Mutations in an antibody Fv directed at an acylphosphatase-like protein

Target, an acylphosphatase-like domain-containing protein from Bacteroidota: MTTCSMITFHRATYDDGFGFACMQAAYKLGICGRMDYSPFQGVTILAEGEEDNLSAFIDWIIQHAGYINHFSNQQLNRQPFNYKEFDIYRHTA

Starting Fv: VH: EVQLVESGGGLVQPGGSLRLSCAASGFTDEFDKDHWVRQAPGKGLEWVARIILFRRFTRYADSVKGRFTISADTSKNTAYLQMNSLRAEDTAVYYCSREDRFGRQYLDVWGQGTLVTVSS VL: DIQMTQSPSSLSASVGDRVTITCRASQDIDDRLAWYQQKPGKAPKLLIYSADSLQSGVPSRFSGSRSGTDFTLTISSLQPEDFATYYCQQYDSFPLTFGQGTKVEIK

Predicted starting complex, target first:
């Protein structure tokens, strides 16, 4: 069964390749969705996938994000958005 | 290319135990997901258990829950199925298999199978 | 649990025939369906995933299609090596479930 989560946090580091690594972990776990990154707003990830795969993805984020602030994981009680892939969107301001 | 080889099947009395092994060779990944699927003689396929090697997430069919335990030793590229309190209806060829690398639960690599017979 | 109902349970056909096997899901599973071929004494082999996607190395005479909760495996021109039992499998939700199988035999 596909489940959805909104994951939010702020990282001190922007240019260390975390976004690409996160995208690769998502693909390997069958997670679709999007990461929105802003220096001022931090990281927001909308993620959907099979329940156990999604839990593994969230654990991967916690292990690999380094020092992070204001981490939140909210399981959304809704039908999937039906993303077909996992994409990264960078916002400069 | 990944290859899977099962072992540990045999004849056991009801109430007994067996441990099946599934050795993987070739390209492996920490996100690999391994399954056990069984087939009773002359019958169809029945999914039994799944493990995600990263963080050892597990899931079981209701027919085996509480009796079977799936596990893995990633240093040996081997998954295991510990089968306890075996019953006659557990008699089957047990296949290990590999889930699609991109998280869809179809099974693209299969072992040759190992026979488990539970009989008095 | 999602039940997968295959039909027919068996069929007889000649080399060169067009063969169609149907699988019906008990609820909507989107395109999350796979087809397997199994020969006696051998492990199943993946043929089709995502309802209509051909696995690498599988001959193009195999194809899959979907209409709602009805799924079809087609062999356009049956070859001697295609006499086997075929299974569908849904992967929309756990537990993963298989159809009962369709045995394709020589007429």
């Amino acid at each position: 069964m596909t489940t959805c989560s909104m994951i939010t946090f702020h990282r001190a580091t922007y240019d260390d390749g975390f976004g690409f690594a996160c995208m690769q972990a998502a693909y390997k776990l069958g997670i679709c969705g999007r990461m929105d990154y802003s220096p001022f707003q931090g990281v927001t990830i909308l993620a959907e996938g099979e329940e156990d795969n999604l839990s593994a993805f969230i654990d991967w984020i916690i292990q690999h994000a380094g020092y992070i602030n204001h981490f939140s994981n909210q399981q959304l009680n809704r039908q999937p958005f039906n993303y077909k892939e996992f994409d990264i969107y960078r916002h400069t301001a | 290319e990944v290859q899977l080889v099962e072992s540990g099947g045999g004849l056991v009395q009801p109430g007994g135990s067996l441990r099946l092994s599934c050795a993987a060779s070739g390209f492996t990944d920490e996100f690999d997901k391994d399954h056990w699927v069984r087939q009773a003689p002359g019958k169809g396929l029945e999914w039994v258990a799944r493990i995600i090697l990263f963080r050892r997430f597990t899931r079981y069919a209701d027919s085996v829950k509480g009796r079977f335990t799936i596990s893995a030793d990633t240093s040996k590229n081997t998954a295991y199925l510990q089968m306890n309190s075996l019953r006659a209806e557990d008699t089957a060829v047990y296949y290990c298999s590999r889930e699609d690398r991109f998280g869809r639960q179809y099974l693209d690599v299969w072992g040759q199978g190992t026979l488990v017979t539970v009989s008095s | 649990d999602i039940q997968m109902t295959q039909s027919p349970s068996s069929l007889s056909a000649s080399v060169g025939d067009r063969v169609t096997i149907t699988c019906r899901a008990s609820q909507d599973i989107d395109d999350r369906l796979a087809w397997y071929q199994q020969k006696p004494g051998k492990a199943p082999k993946l043929l089709i995933y995502s309802a209509d996607s051909l696995q690498s190395g599988v001959p193009s005479r195999f194809s899959g299609s979907r209409s709602g909760t009805d799924f079809t495996l087609t062999i356009s021109s049956l070859q001697p090596e295609d006499f086997a039992t075929y299974y569908c499998q849904q992967y929309d939700s756990f537990p993963l479930t298989f159809g009962q199988g369709t045995k394709v035999e020589i007429k």

The site is mostly helical. Target residues Ala25, Leu29, Ala56 and Trp60 offer nonpolar surface, alongside Tyr27, Lys28, Asn53 and Gln63, while Glu50, Glu51, Asp52 and Asp59 make it acidic. Antibody residues carry H: or L: for the heavy or light chain and are numbered sequentially along each chain; unprefixed residues belong to the target. All structures and binding changes here are computed predictions, not observations. Each design is compared with the parent sequence, meaning the best one so far.

The first design mutates H:Lys33 to Asn in CDR-H1, where the lysine hydrogen bonds to the backbone of Lys28. In this model, the mutation appears to leave the antibody worse at binding. No reliable pose emerges, but asparagine may be too short to reach the target, and it gives up a positive charge near an acidic surface.

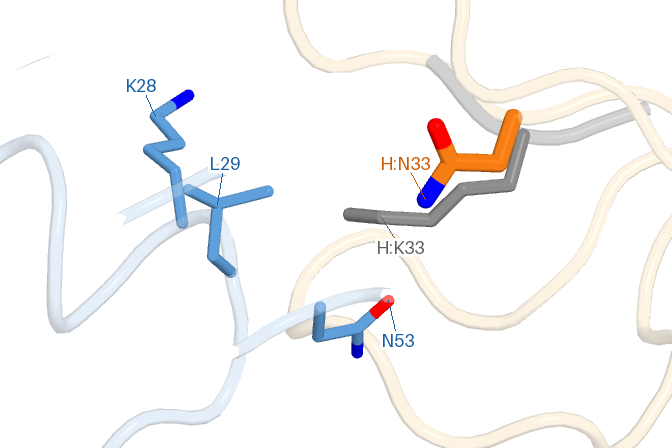
H:Lys33 to Asn near Lys28, Leu29 and Asn53, with the old side chain gray, the new one orange and target residues blue. Dashes in these pictures mark polar contacts in a single prediction; some don't hold up in repeat predictions, and the text doesn't count them.

The next design combines H:Arg101 to Tyr and H:Phe102 to Met in CDR-H3. The arginine grazes Tyr27 and Lys28, and the phenylalanine rests against Tyr27. On this prediction, the pair would make binding weaker. The complex is too uncertain to read; losing ring-to-ring packing could matter, but the two effects cannot be separated.

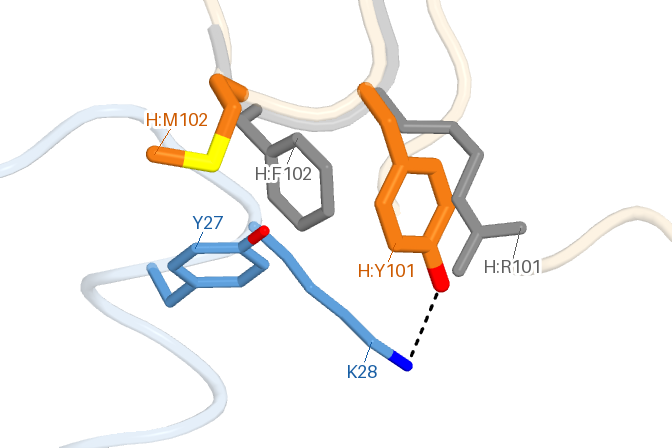
H:Arg101 to Tyr and H:Phe102 to Met, with Tyr27 and Lys28.

In CDR-H2, a design mutates H:Ile52 to Phe, replacing a side chain that lies against Asp52 and Asn53. Placed in the parent sequence, it favorably shifts predicted binding. The ring keeps those contacts and also reaches Leu29 and Ala56, probably filling nonpolar space that isoleucine leaves open. H:Lys33 gains a hydrogen bond to Asn53, while Glu50 loses its salt bridge with H:Arg50 and its packing with L:Phe94. This design becomes the parent sequence.

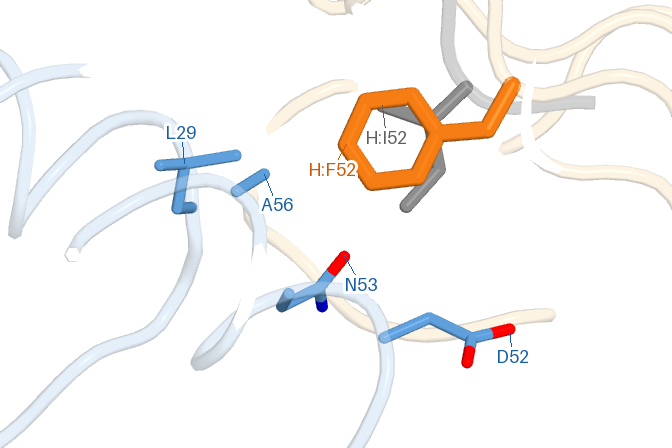
H:Ile52 to Phe among Leu29, Asp52, Asn53 and Ala56.

In the same loop, H:Phe54 to Tyr comes with H:Arg56 to Ser. The phenylalanine sits against Ala56, Asp59 and Trp60; the arginine has no lasting target contact. Swapping in both is expected to give a much stronger binder. Tyrosine still packs against Ala56 and Trp60 and adds hydrogen bonds to the Trp60 backbone and to Gln63, while the serine makes no steady contact. The new hydroxyl is a plausible explanation, though neither mutation is tested alone. Both join H:Phe52 in the parent sequence.

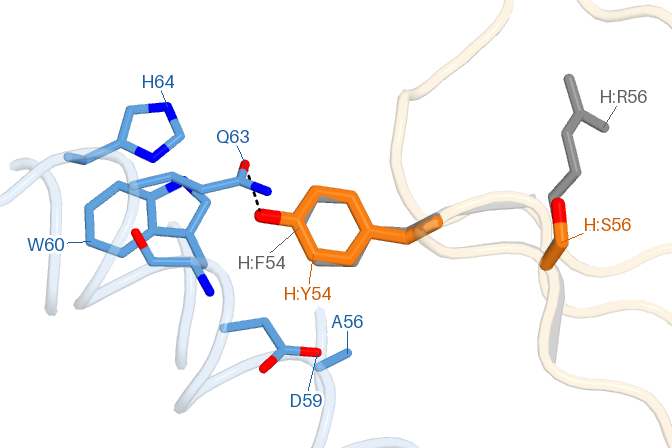
H:Phe54 to Tyr and H:Arg56 to Ser, with Ala56, Asp59, Trp60 and Gln63.

Another design mutates H:Asp108 to Ala, at a CDR-H3 position with no steady target contact. Predicted binding comes out weaker than for the parent sequence. Alanine makes no contact either, but H:Gly103 loses its backbone hydrogen bond with Lys28, and H:Phe57 leaves Ser55. The aspartate may help hold the loop in shape.

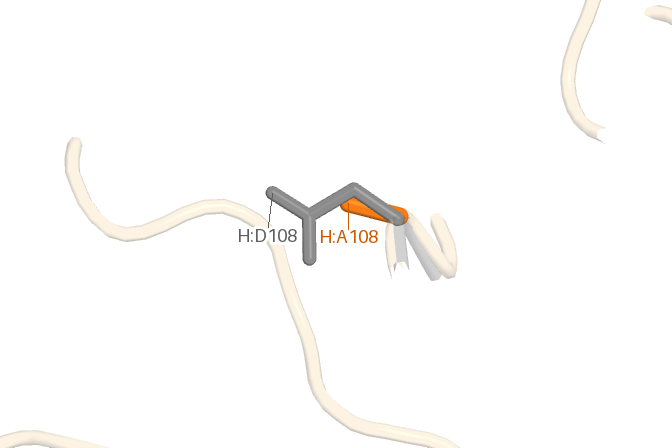
H:Asp108 to Ala, with no target residue close enough to draw.

The design with H:Thr58 to Ile changes a CDR-H2 residue that also stays clear of the target. Set against the parent sequence, it is a much weaker binder in the model. It has no dependable pose, and contacts do not explain the result.

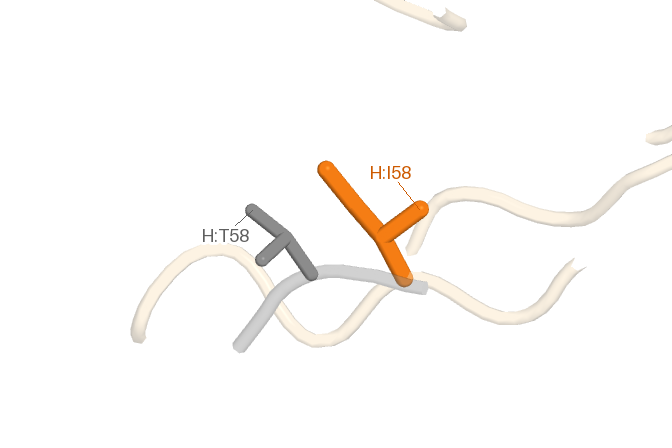
H:Thr58 to Ile, with no target residue near enough to show.

Next, H:Arg55 to Asn is paired with H:Gln105 to Thr. The arginine lies against Asp59 and forms a salt bridge with it, while the glutamine brushes Glu50 and Asn53. In this model, the antibody appears far worse at binding. Asparagine only skims Ala56, threonine meets Glu50, and the pose shifts. New contacts form with Leu29, Gly30 and Asn53, but H:Asp29 loses its salt bridge with Lys28, and H:Phe31 leaves Ala25 and Lys28. Losing the charge pair with Asp59 may contribute, although either mutation could be responsible.

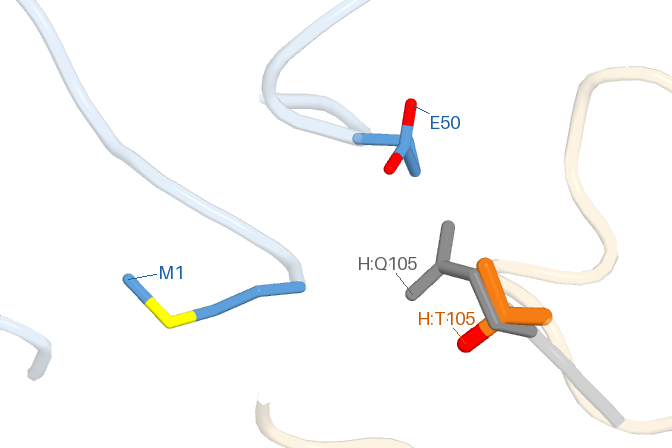
H:Gln105 to Thr near Met1 and Glu50, with the parent antibody laid onto the new pose.

A further design combines H:Arg101 to Pro with H:Gln105 to Thr. The old residues make only glancing contacts, the arginine with Lys28 and the glutamine with Glu50 and Asn53. On this prediction, binding would be much weaker. Proline still grazes Lys28, and threonine has no stable contact. H:Phe52 comes away from Leu29, and H:Tyr54 no longer packs against Ala56 and Trp60. A reshaped CDR-H3, perhaps from proline's constrained backbone, could be unseating the neighboring loop.

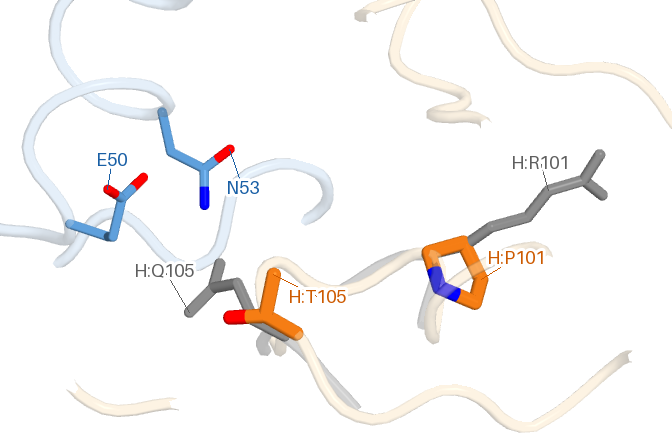
H:Arg101 to Pro and H:Gln105 to Thr, with Glu50 and Asn53.

The following design carries H:Phe57 to Lys and H:Arg104 to Gly. The ring covers Asp52 and Ser55, whereas the arginine has no persistent contact. Together, the mutations shift predicted binding sharply for the worse. The model cannot place the antibody with confidence. Lysine might seem suited to Asp52, but a flexible chain may be a poor substitute for a flat ring, and the glycine may add its own cost.

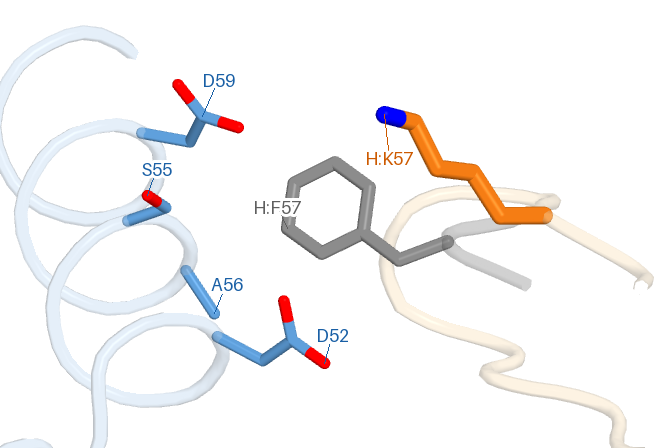
H:Phe57 to Lys near Asp52, Ser55, Ala56 and Asp59.

H:Tyr54 to Leu is tried with H:Gln105 to Arg. The tyrosine packs against Ala56 and Trp60 and hydrogen bonds to Gln63 and the Trp60 backbone; the glutamine lightly touches Glu50 and Asn53. Swapping these in is expected to leave a far weaker binder. The pose is unresolved. Leucine's side chain cannot make those hydrogen bonds, a likely cost, though the arginine's share is unknown.

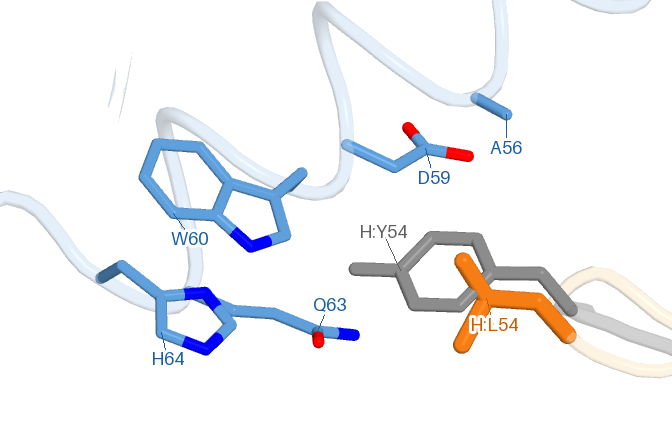
H:Tyr54 to Leu near Ala56, Trp60 and Gln63, with the variant laid onto the parent pose.

In CDR-L3, a design mutates L:Ser93 to Asp, where the serine just reaches Met1. Computed binding comes out much weaker than for the parent sequence. Aspartate packs against Met1 and hydrogen bonds to its backbone, but H:Arg55 trades its salt bridge with Asp59 for contact with Ala56. The local gain apparently fails to offset that loss, and extra negative charge may suit this acidic site poorly.

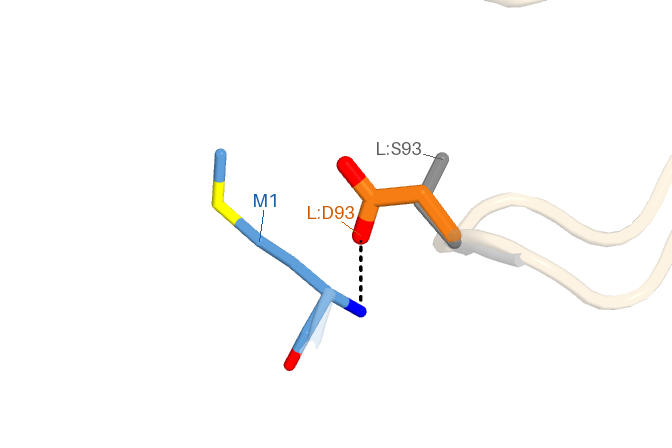
L:Ser93 to Asp beside Met1.

Another design makes H:Arg104 to Gly alone, replacing a side chain with no steady hold on the target. This variant is a weaker predicted binder than the parent sequence. Glycine makes no contact either, so the cause may be a looser loop or the loss of long-range attraction to the target's acids.

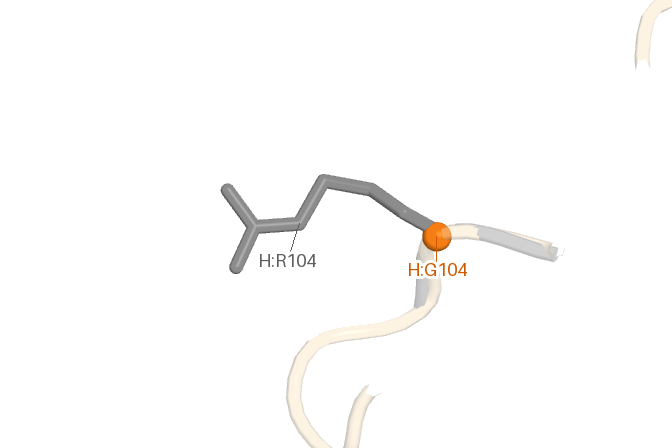
H:Arg104 to Gly, with no target residue within drawing range.

The design with H:Phe57 to Ile replaces the ring lying over Asp52 and Ser55. In this model, it appears to leave the antibody much worse at binding. Isoleucine only brushes Asp52, and H:Phe31 loses Ala25. Being nonpolar is apparently not enough here; with the lysine design, this suggests that the ring's breadth matters.

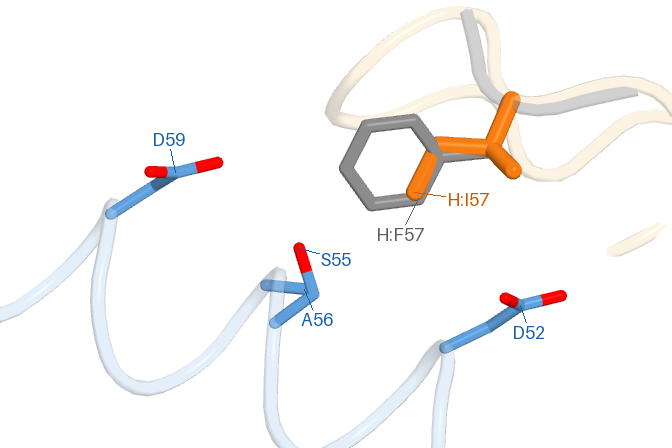
H:Phe57 to Ile near Asp52, Ser55, Ala56 and Asp59.

Next come H:Phe31 to Leu and H:Tyr54 to Trp together. The phenylalanine nestles among Ala25, Lys28, Leu29 and Trp60, while the tyrosine packs against Ala56 and Trp60 and hydrogen bonds to Trp60 and Gln63. On this prediction, the pair would make binding far weaker. No trustworthy pose is found. Leucine may underfill its patch, and tryptophan is bulkier than tyrosine and lacks the hydroxyl; either could account for the result.

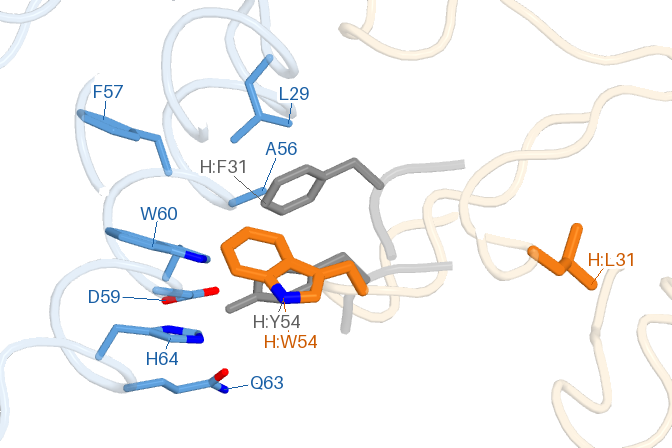
H:Phe31 to Leu and H:Tyr54 to Trp near Leu29, Ala56, Trp60 and Gln63, with the variant laid onto the parent pose.

A design with H:Gln105 to Gly removes the side chain that skims Glu50 and Asn53. Placed in the parent sequence, it unfavorably shifts predicted binding. Glycine has no steady contact. H:Phe102 gains a backbone hydrogen bond with Gly30, but H:Gly103 loses its bond with Lys28, and H:Phe57 leaves Ser55. Every design that alters this glutamine fares worse, so it may help position CDR-H3.

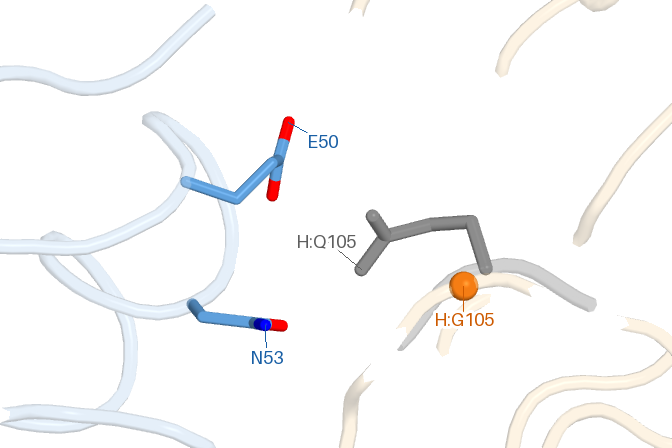
H:Gln105 to Gly near Glu50 and Asn53.

The best design overall carries H:Ile52 to Phe, H:Phe54 to Tyr and H:Arg56 to Ser. It is predicted to bind far better than the starting Fv, with moderate confidence in the modelled interface.

Final Fv: VH: EVQLVESGGGLVQPGGSLRLSCAASGFTDEFDKDHWVRQAPGKGLEWVARIFLYRSFTRYADSVKGRFTISADTSKNTAYLQMNSLRAEDTAVYYCSREDRFGRQYLDVWGQGTLVTVSS VL: DIQMTQSPSSLSASVGDRVTITCRASQDIDDRLAWYQQKPGKAPKLLIYSADSLQSGVPSRFSGSRSGTDFTLTISSLQPEDFATYYCQQYDSFPLTFGQGTKVEIK

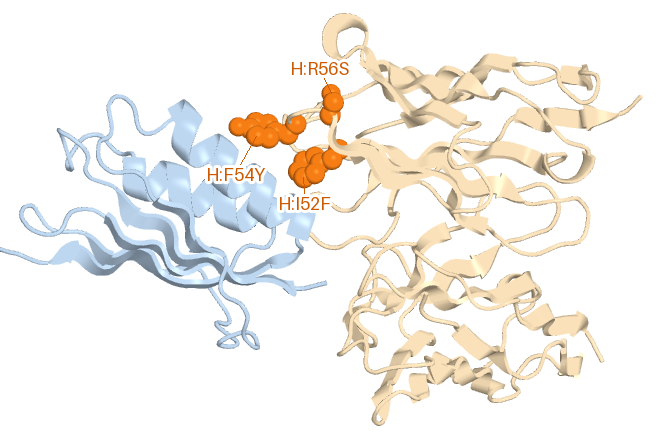
The final complex, with the target pale blue, the antibody pale orange and the mutated side chains as orange spheres.

For this target, the predictions favor aromatic rings against the helices: H:Phe31 at Ala25, Leu29 and Trp60, H:Phe52 reaching Leu29 and Ala56, H:Phe57 over Asp52 and Ser55, and H:Phe102 at Tyr27. At H:54 they favor tyrosine, which offers both packing and hydrogen bonds at Trp60 and Gln63. Support is most direct at H:52 and H:57, where single mutations are tested.

Around the rings, the modelled interface pairs long basic side chains with the target's acids: H:Arg50 with Asp52, H:Arg59 with Glu51 and Asp52, and H:Arg55 with Asp59. H:Asp29 answers the charge of Lys28, and H:Lys33 reaches Asn53. The predictions disfavor replacing the rings with aliphatic side chains, shortening H:Lys33 and adding an acid at L:93. They also favor keeping H:Thr58, H:Arg104, H:Gln105 and H:Asp108, even though these make little or no contact with the target.